Nanobody design against a Naegleria mitochondrial import inner membrane translocase subunit

The target is a mitochondrial import inner membrane translocase subunit from Naegleria, possibly a single domain of it.

Target sequence: MSQQEQMIQRQKAVEKNLEMTFRFDMIDVCFEKCMKGYFKAVELSGSDKECLLNCAKNYTQSFDIATEILTQRYKKELTGSAAK

Starting nanobody, numbered sequentially along the chain: QVQLQESGGGLVAAGGSLRLSCAASGNNSIIYLMGWYRQAPGKERELVASILIDGKTNYADSVKGRFTISRDNAKNTVYLAMASLKPEDTAVYYCAARAFKFSPSSLTDFTVDHYWGQGTQVTVSS

Here is the predicted structure of the unmutated complex.
């Protein structure tokens, strides 16, 4: 396996771990907010589903905003370095 | 889809023991809550025991001290150890799960639903 192939495999493993962490963290936050962490009824209510979906949308939106800010800062650093 | 496969039911004498198992399968799913419900003839389906992905448990009062729920998160499998069985425990036992099913092409697109197994009969003879 080449060094380039090893770097790609390492990057994929990091991305998979970040994906799993993000999903678990989102579920923990939203489940506590909407469900109180237990079965209440035989079926999942429409209002429970709506609460979970809205919570996940807000959580994801906050993540996307943070990512955009960091991306813009990275572009500025690269452009500033090239100008020097 | 999340699919649930139950096993371990059967006929047992009063005072006996059984162990139910339920394996969950589904790509791109996080099964946050698993549990067991039961339904006796002429009665409504009732919660027996549930367990969160972090291990926190909840039991119906009628089974506390006799039944133990556990889960293996790596296998997405929940177990119900039933001891000191009584004729009143006779019912169809249903595995249940609440799961977030994620789109394979998106980090954050998901649905959340409650899933049922087919049920397994437990009969306790007096």
């Amino acid at each position: 396996m080449s060094q380039q192939e090893q770097m790609i495999q390492r990057q994929k493993a990091v991305e998979k771990n970040l994906e799993m962490t993000f999903r678990f963290d989102m579920i923990d936050v939203c489940f506590e907010k909407c469900m109180k962490g237990y079965f209440k009824a035989v079926e999942l209510s429409g209002s429970d589903k709506e609460c979970l979906l809205n919570c996940a949308k807000n959580y994801t939106q906050s993540f996307d905003i943070a990512t955009e800010i960091l991306t813009q800062r990275y572009k500025k650093e690269l452009t500033g370095s090239a100008a020097k | 889809q999340v699919q649930l496969q139950e096993s371990g039911g059967g006929l047992v004498a009063a005072g006996g023991s059984l162990r139910l198992s339920c394996a969950a399968s589904g790509n791109n799913s996080i099964i946050y809550l698993m549990g067991w419900y039961r339904q006796a003839p002429g009665k409504e389906r009732e919660l027996v025991a549930s367990i969160l992905i972090d291990g926190k448990t909840n039991y119906a009062d009628s089974v506390k001290g006799r039944f133990t729920i556990s889960r293996d998160n790596a296998k997405n499998t929940v177990y119900l150890a039933m001891a000191s069985l009584k004729p009143e425990d006779t019912a169809v036992y249903y595995c249940a799960a609440r799961a977030f099913k994620f789109s394979p092409s998106s980090l954050t697109d998901f649905t959340v639903d409650h899933y049922w197994g087919q049920g397994t009969q437990v009969t306790v003879s007096s």

Every structure and every statement about binding here comes from computation, not from experiment.

The first round mutates the binder's glycine 35 to leucine, in CDR1, which likely makes it a far tighter binder than the starting design. The starting design has no reliable pose on the target, and the mutant has one. Leu35 itself makes no consistent target contact, so the contacts do not explain the gain. One possibility is that a side chain here supports the nanobody's own binding face. This design becomes the reference, the best so far and the one on which the next mutation is made.

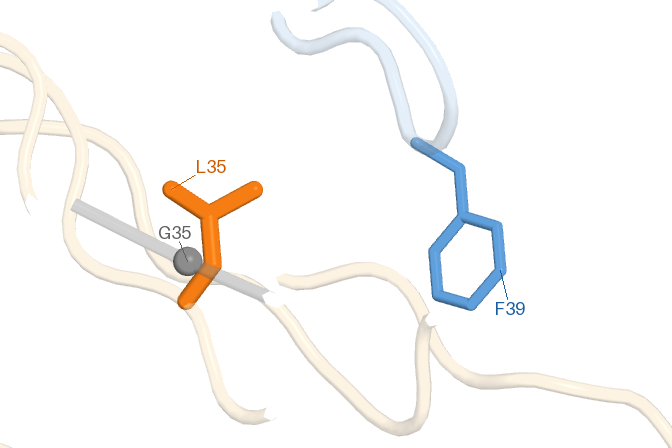
Glycine 35 to leucine near target Phe39, with the old side chain in gray, the new one in orange and target residues in blue. Dashes in these pictures mark polar contacts in a single prediction; the text goes by what most predictions agree on, which may be fewer bonds.

The verdict on phenylalanine 110 to alanine, in CDR3, is sharply reduced predicted binding. Phe110 rests against Leu53 in a target helix, and with alanine the complex no longer has a dependable pose. A methyl group probably cannot cover the hydrophobic surface that the ring reaches. Phe110 stays.

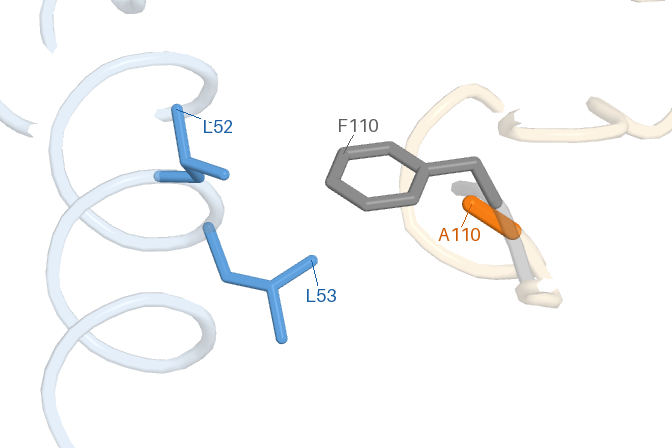
Phenylalanine 110 to alanine beside target Leu52 and Leu53, with the variant laid onto the earlier design's pose.

Changing leucine 107 to serine, also in CDR3, is expected to lower affinity greatly. Leu107 lies against target Glu19, Phe22 and Arg23, and its backbone hydrogen bonds to Arg23. The serine variant cannot be placed with confidence. Serine has the same backbone groups, so the likely cause is the loss of the nonpolar side chain that seats this part of the loop. Leucine is retained.

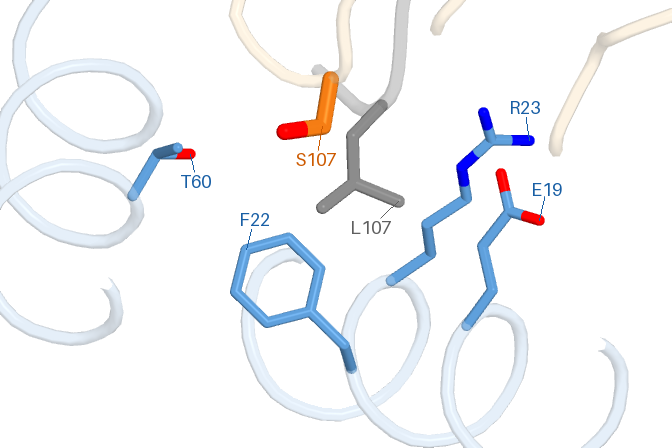
Leucine 107 to serine with target Glu19, Phe22, Arg23 and Thr60.

The next round takes arginine 98 to isoleucine in CDR3, and predicted affinity goes up. Arg98 touches target Val42 and hydrogen bonds to its backbone, whereas Ile98 meets target Phe31 and Tyr38. A compact hydrocarbon plausibly suits these aromatic neighbors better than a long charged chain does. The pose also shifts. Binder Tyr32 leaves target Leu44 for Ile27 and Asp28, hydrogen bonding to the latter, while binder Ile53 loses target Phe31 and binder Phe100 loses target Leu44. The gain may therefore belong partly to the new arrangement. Ile98 joins Leu35 in the reference.

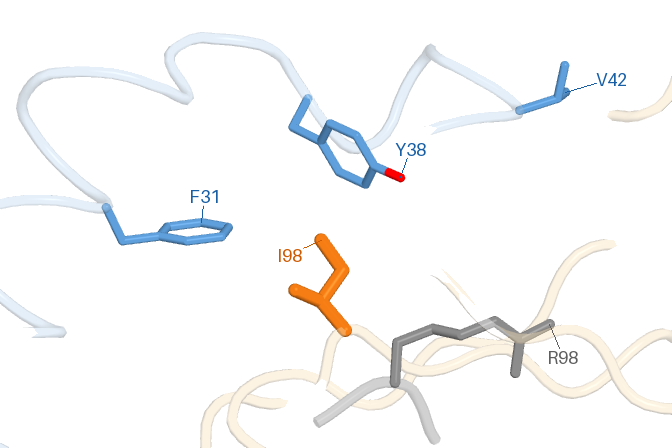
Arginine 98 to isoleucine with target Phe31, Tyr38 and Val42.

Mutating threonine 108 to valine in CDR3 likely leaves the binder neither tighter nor looser than the reference. Both side chains contact target Phe22 and Thr60, though binder Trp116 loses its contact with target Val42. Valine is nearly the same shape as threonine, so the hydroxyl appears to add little. The mutation is not carried forward.

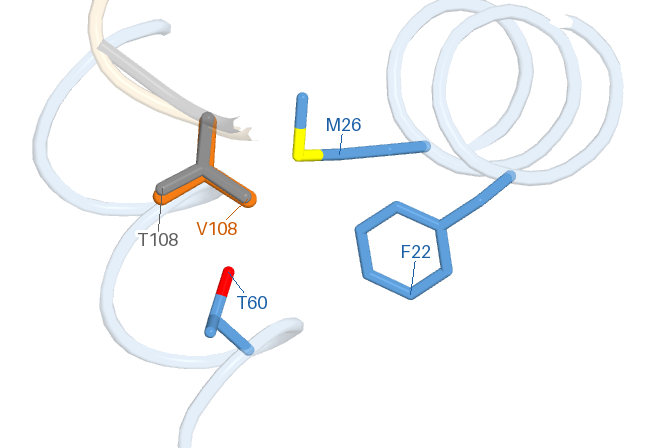
Threonine 108 to valine with target Phe22, Met26 and Thr60.

For serine 105 to aspartate, in CDR3, the computed verdict is essentially unchanged binding. Neither residue holds a contact with the target, so the new charge has no evident partner. Binder His114 picks up a hydrogen bond to the backbone of target Val42, with no clear benefit. The reference keeps serine.

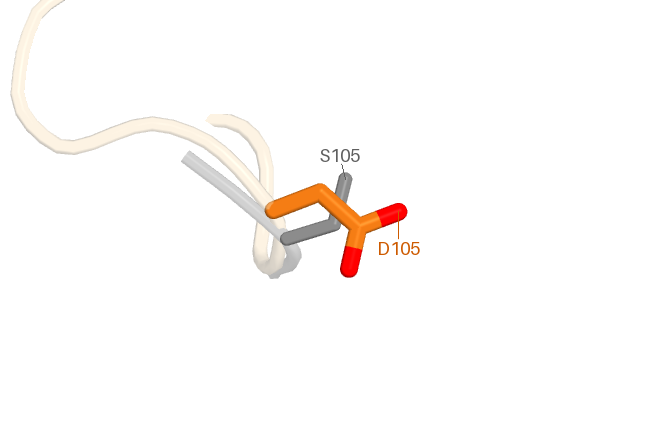
Serine 105 to aspartate, with no target residue close enough to be drawn.

Replacing threonine 108 with phenylalanine is expected to leave affinity about where it is. The ring keeps target Thr60 and exchanges Phe22 for Met26. Elsewhere, binder Phe110 gains target Leu52 and binder Ile30 loses target Arg23. Taken with the valine result, this suggests a position that has room for different side chains but does not reward added hydrophobic bulk. Thr108 remains.

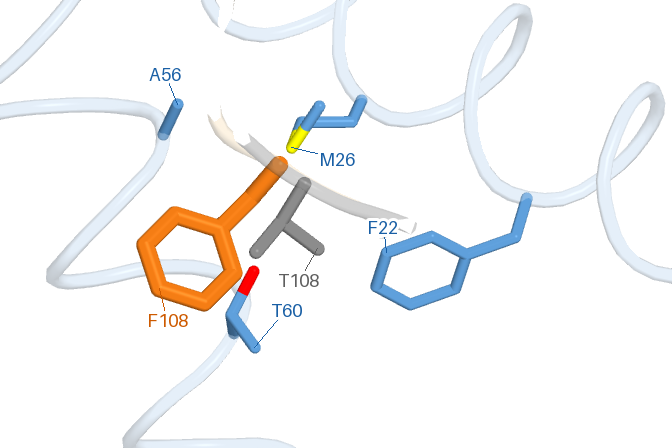
Threonine 108 to phenylalanine with target Phe22, Met26, Ala56 and Thr60.

With phenylalanine 100 to leucine, in CDR3, predicted affinity goes down. Phe100 spans target Ile27, Phe31 and Leu52, while leucine reaches only Ile27. Binder Ile30 loses target Arg23 and Ile27, and binder Tyr32 no longer rests against target Asp28. New contacts from binder Ser103, Phe110 and His114 evidently do not compensate. The broad, flat ring seems to fit this helical surface better than a smaller branched chain, and it stays.

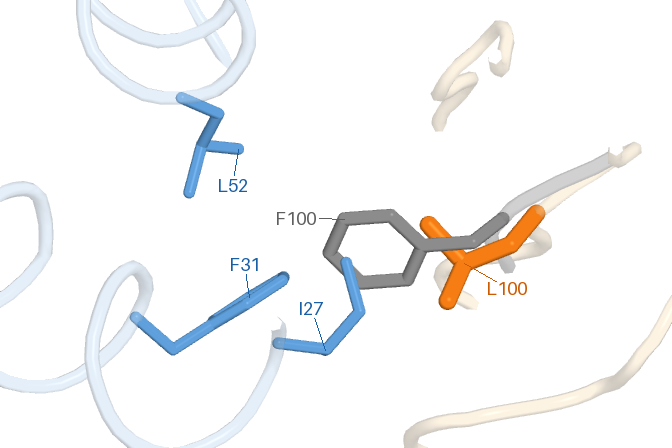
Phenylalanine 100 to leucine with target Ile27, Phe31 and Leu52.

Mutating phenylalanine 110 to isoleucine likely gives a looser binder than the reference. In the current pose Phe110 covers target Met26, Leu53 and Ala56, and isoleucine keeps only Ala56. Binder His114 gains target Leu44, but binder Ile30, Ile98 and Ser106 each lose an interaction. The penalty is milder than it was for alanine on the earlier reference, which fits a site that needs size and reach as well as hydrophobicity. The reference is unchanged.

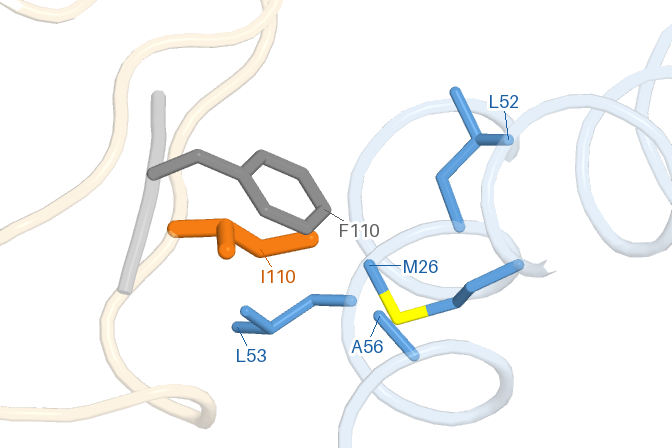
Phenylalanine 110 to isoleucine with target Met26, Leu52, Leu53 and Ala56.

The verdict on phenylalanine 100 to isoleucine is reduced binding in the prediction. Isoleucine holds target Ile27 and Phe31 but not Leu52. Binder Ile30 and Tyr32 lose the same contacts as in the leucine variant, despite gains at binder Ser103 and Phe110. Two aliphatic replacements now give a similar result, which points to the size or shape of the ring. Phe100 is kept.

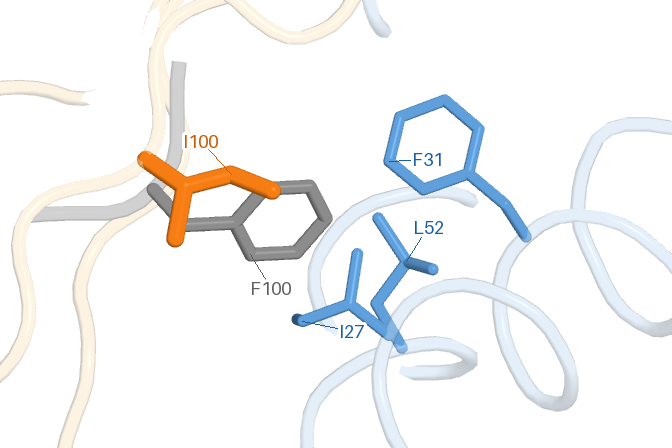
Phenylalanine 100 to isoleucine with target Ile27, Phe31 and Leu52.

Changing valine 112 to histidine in CDR3 is expected to lower affinity severely. Val112 nestles among target Leu44, Lys49 and Leu52, and the histidine variant has no trustworthy pose. A larger, polar ring is probably a poor fit between two leucines and the hydrocarbon stem of a lysine. Valine stays.

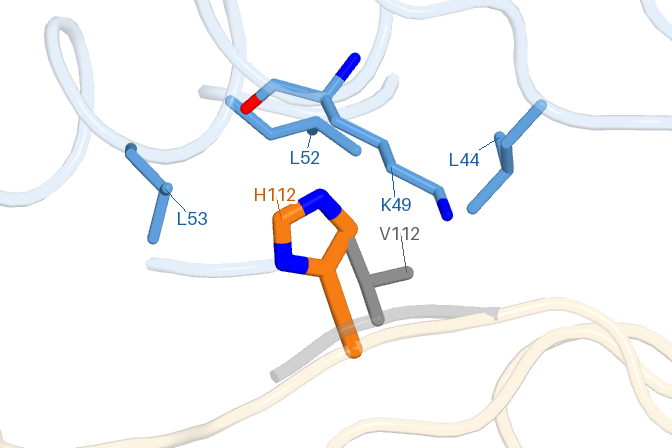
Valine 112 to histidine with target Leu44, Lys49, Leu52 and Leu53.

At the same position, valine 112 to glutamate sends predicted affinity far down. Target Lys49 might look like a salt bridge partner, but the valine's contacts give way to another uncertain pose. Both replacements are larger and more polar than valine, so either property could be responsible. The site appears to favor a compact nonpolar residue, and the reference again stands.

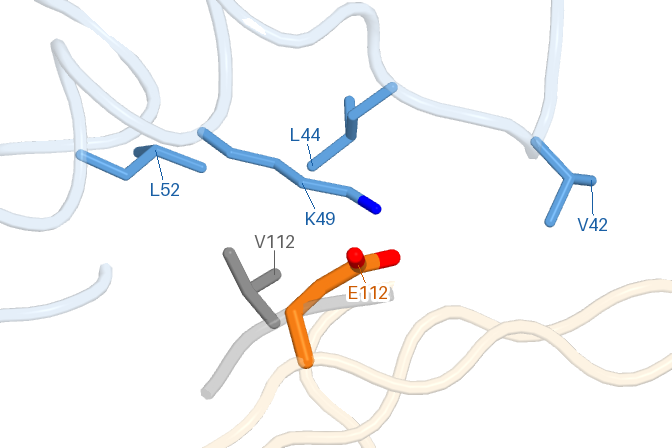
Valine 112 to glutamate with target Val42, Leu44, Lys49 and Leu52.

Mutating tyrosine 32 to glutamate in CDR1 likely makes the binder no tighter or looser than the reference. Tyr32 contacts target Ile27, Asp28 and Phe31 and hydrogen bonds to Asp28. Glutamate keeps Ile27 and Phe31 but gives up that bond and puts a negative charge near Asp28. Binder Leu52 gains a contact with target Phe31, which may offset the cost, although the contacts do not fully explain the tolerance. The mutation is not adopted.

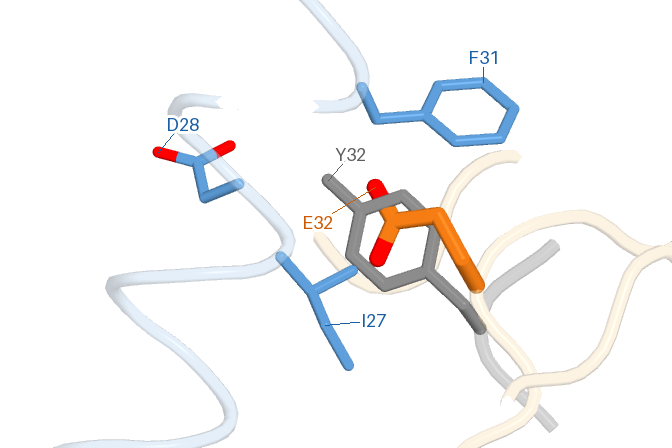
Tyrosine 32 to glutamate with target Ile27, Asp28 and Phe31.

The modelled verdict on phenylalanine 102 to glutamate, in CDR3, is greatly reduced binding. Phe102 lies across target Arg23, Met26 and Ile27, and glutamate trades that coverage for a salt bridge to Arg23. The backbone hydrogen bonds from binder Ser106 and Leu107 to Arg23 disappear, as does the contact between binder Thr108 and target Phe22, while binder Ser50 gains target Phe39. The charge pair seems to be worth much less than the ring and the loop arrangement it supports. Phe102 is retained.

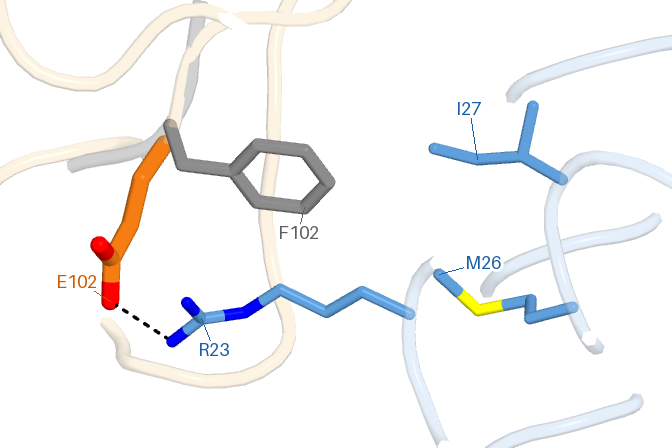
Phenylalanine 102 to glutamate with target Arg23, Met26 and Ile27.

Replacing histidine 114 with methionine in CDR3 is expected to raise affinity. His114 touches and hydrogen bonds to Tyr38 in a target loop, whereas methionine lies along Phe39, Val42 and Glu43 of that loop. Binder Leu33 gains target Phe39, and binder framework residue Tyr37 gains target Lys40 and Ala41. Binder Ile30 loses target Arg23, and binder Leu47 loses Phe39. A flexible nonpolar chain plausibly lets the target loop settle more fully against the nanobody, outweighing the lost hydrogen bond. The reference now carries Leu35, Ile98 and Met114.

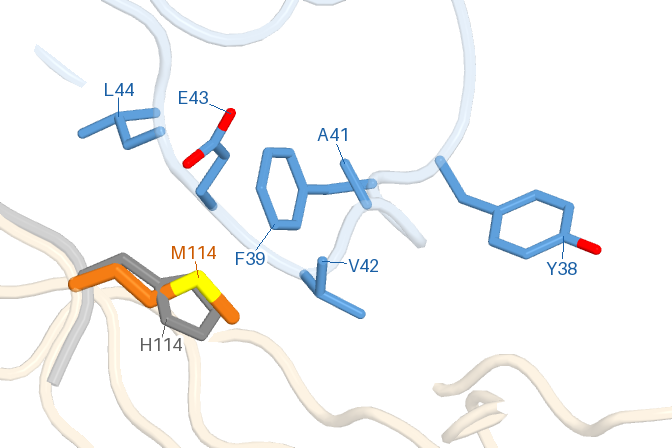
Histidine 114 to methionine with target Tyr38, Phe39, Ala41, Val42, Glu43 and Leu44.

After phenylalanine 100 to tyrosine, predicted affinity is flat. In this reference Phe100 contacts target Ile27 and Leu52. Tyrosine keeps only Ile27, and binder Val112 loses target Lys49. Leucine and isoleucine also gave up Leu52, so that contact alone is unlikely to explain their penalty. The aromatic ring is the more consistent explanation, though tyrosine is tested on a newer reference. Phenylalanine stays.

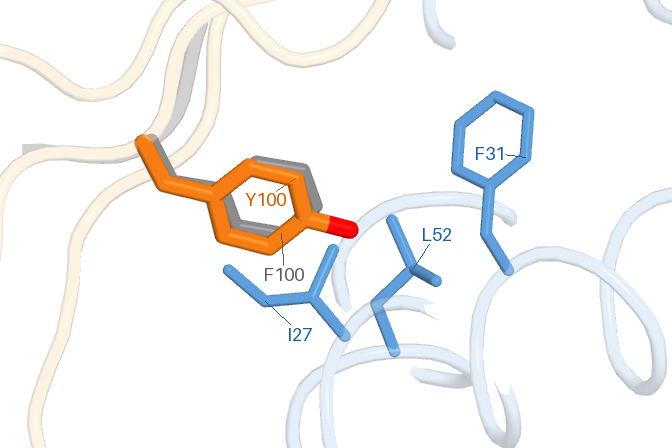
Phenylalanine 100 to tyrosine with target Ile27, Phe31 and Leu52.

Mutating isoleucine 98 to proline likely yields a far looser binder than the reference. Ile98 now sits among target Phe31, Phe39 and Leu44, and proline exchanges Phe39 for Met35 as the pose shifts. Binder Tyr32 loses target Ile27 and its hydrogen bond to Asp28, and binder Leu33 loses target Phe31. Binder Phe100 and Leu107 find new partners, but these do not rescue it. Proline restricts the backbone and lacks an amide hydrogen, so it may distort the base of CDR3 even though it is nonpolar. Ile98 is kept.

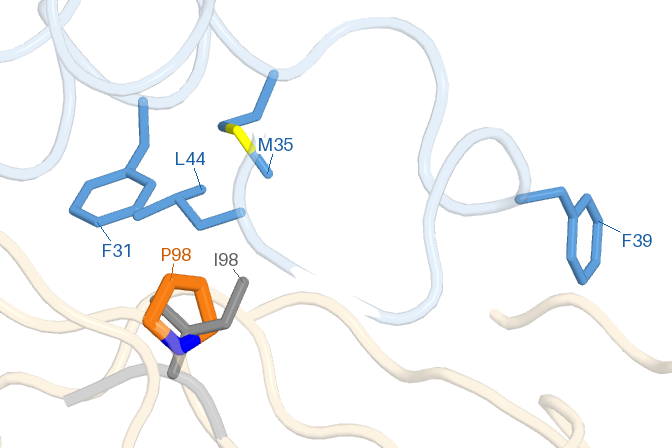
Isoleucine 98 to proline with target Phe31, Met35, Phe39 and Leu44.

For leucine 33 to tryptophan, in CDR1, the predicted verdict is reduced binding. Both residues contact target Phe31 and Phe39, so the losses appear among the neighbors: binder Tyr37 parts from target Lys40 and Ala41, and binder Ile98 from target Phe31. The bulky indole probably crowds this region and holds the target loop away. Leucine remains.

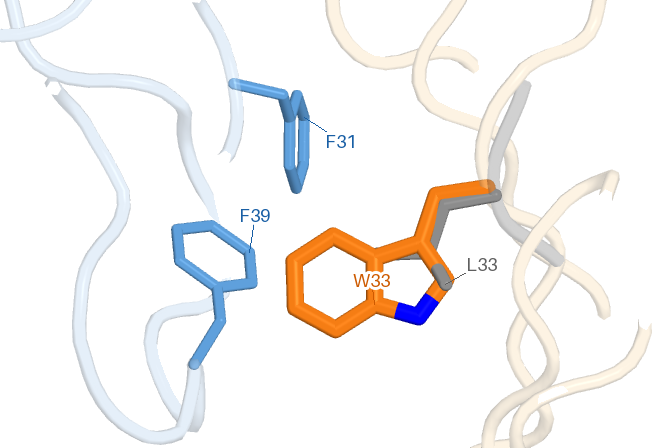
Leucine 33 to tryptophan with target Phe31 and Phe39.

Changing serine 103 to isoleucine in CDR3 is expected to leave affinity essentially intact. Serine only grazes target Arg23, and isoleucine makes no lasting target contact. The added hydrophobic surface apparently has nothing to bury against, and the mutation is not kept.

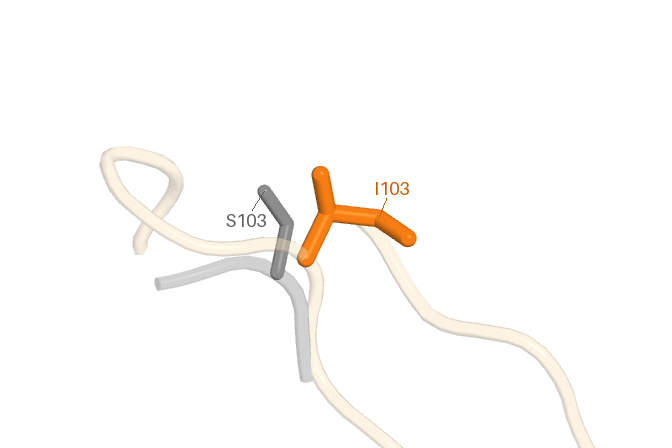
Serine 103 to isoleucine, with no target residue near enough to be drawn.

The best design overall combines glycine 35 to leucine, arginine 98 to isoleucine and histidine 114 to methionine. It is predicted to bind far better than the starting nanobody, although confidence in its modelled interface is only moderate.

Final sequence: QVQLQESGGGLVAAGGSLRLSCAASGNNSIIYLMLWYRQAPGKERELVASILIDGKTNYADSVKGRFTISRDNAKNTVYLAMASLKPEDTAVYYCAAIAFKFSPSSLTDFTVDMYWGQGTQVTVSS

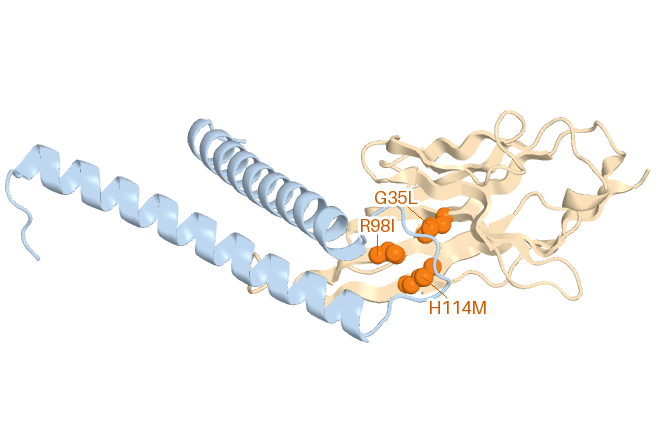
The whole final complex, with the target in pale blue, the binder in pale orange and the side chains that differ from the start as orange spheres.

The predictions favor a largely hydrophobic CDR3 laid across the target's helices. Binder position 100 prefers an aromatic ring at target Ile27 and Leu52. Phenylalanine does best among the residues tried at binder 102, over target Arg23, Met26 and Ile27, and at binder 110, over target Met26, Leu52, Leu53 and Ala56. Binder 107 favors leucine against target Glu19 and Phe22, with the backbones of binder 106 and 107 hydrogen bonded to target Arg23. Binder 112 favors a small nonpolar side chain among target Leu44, Lys49 and Leu52, while the neighboring binder Asp113, which is untested, supplies the salt bridge to Lys49.

Around target Phe31 and the loop from Tyr38 to Leu44, the predictions favor medium-sized nonpolar residues: leucine at binder 33, isoleucine at 98 and methionine at 114. Binder framework residues Tyr37 and Trp116 add hydrogen bonds to that loop's backbone, and binder Leu35 is worth keeping although its effect seems indirect. Binder positions 32, 103, 105 and 108 tolerate the changes tried but gain nothing from them. The changes to avoid in the binder are smaller aliphatic replacements for the rings at 100 and 110, polar or charged residues at 102, 107 and 112, proline at 98, and tryptophan's bulk at 33.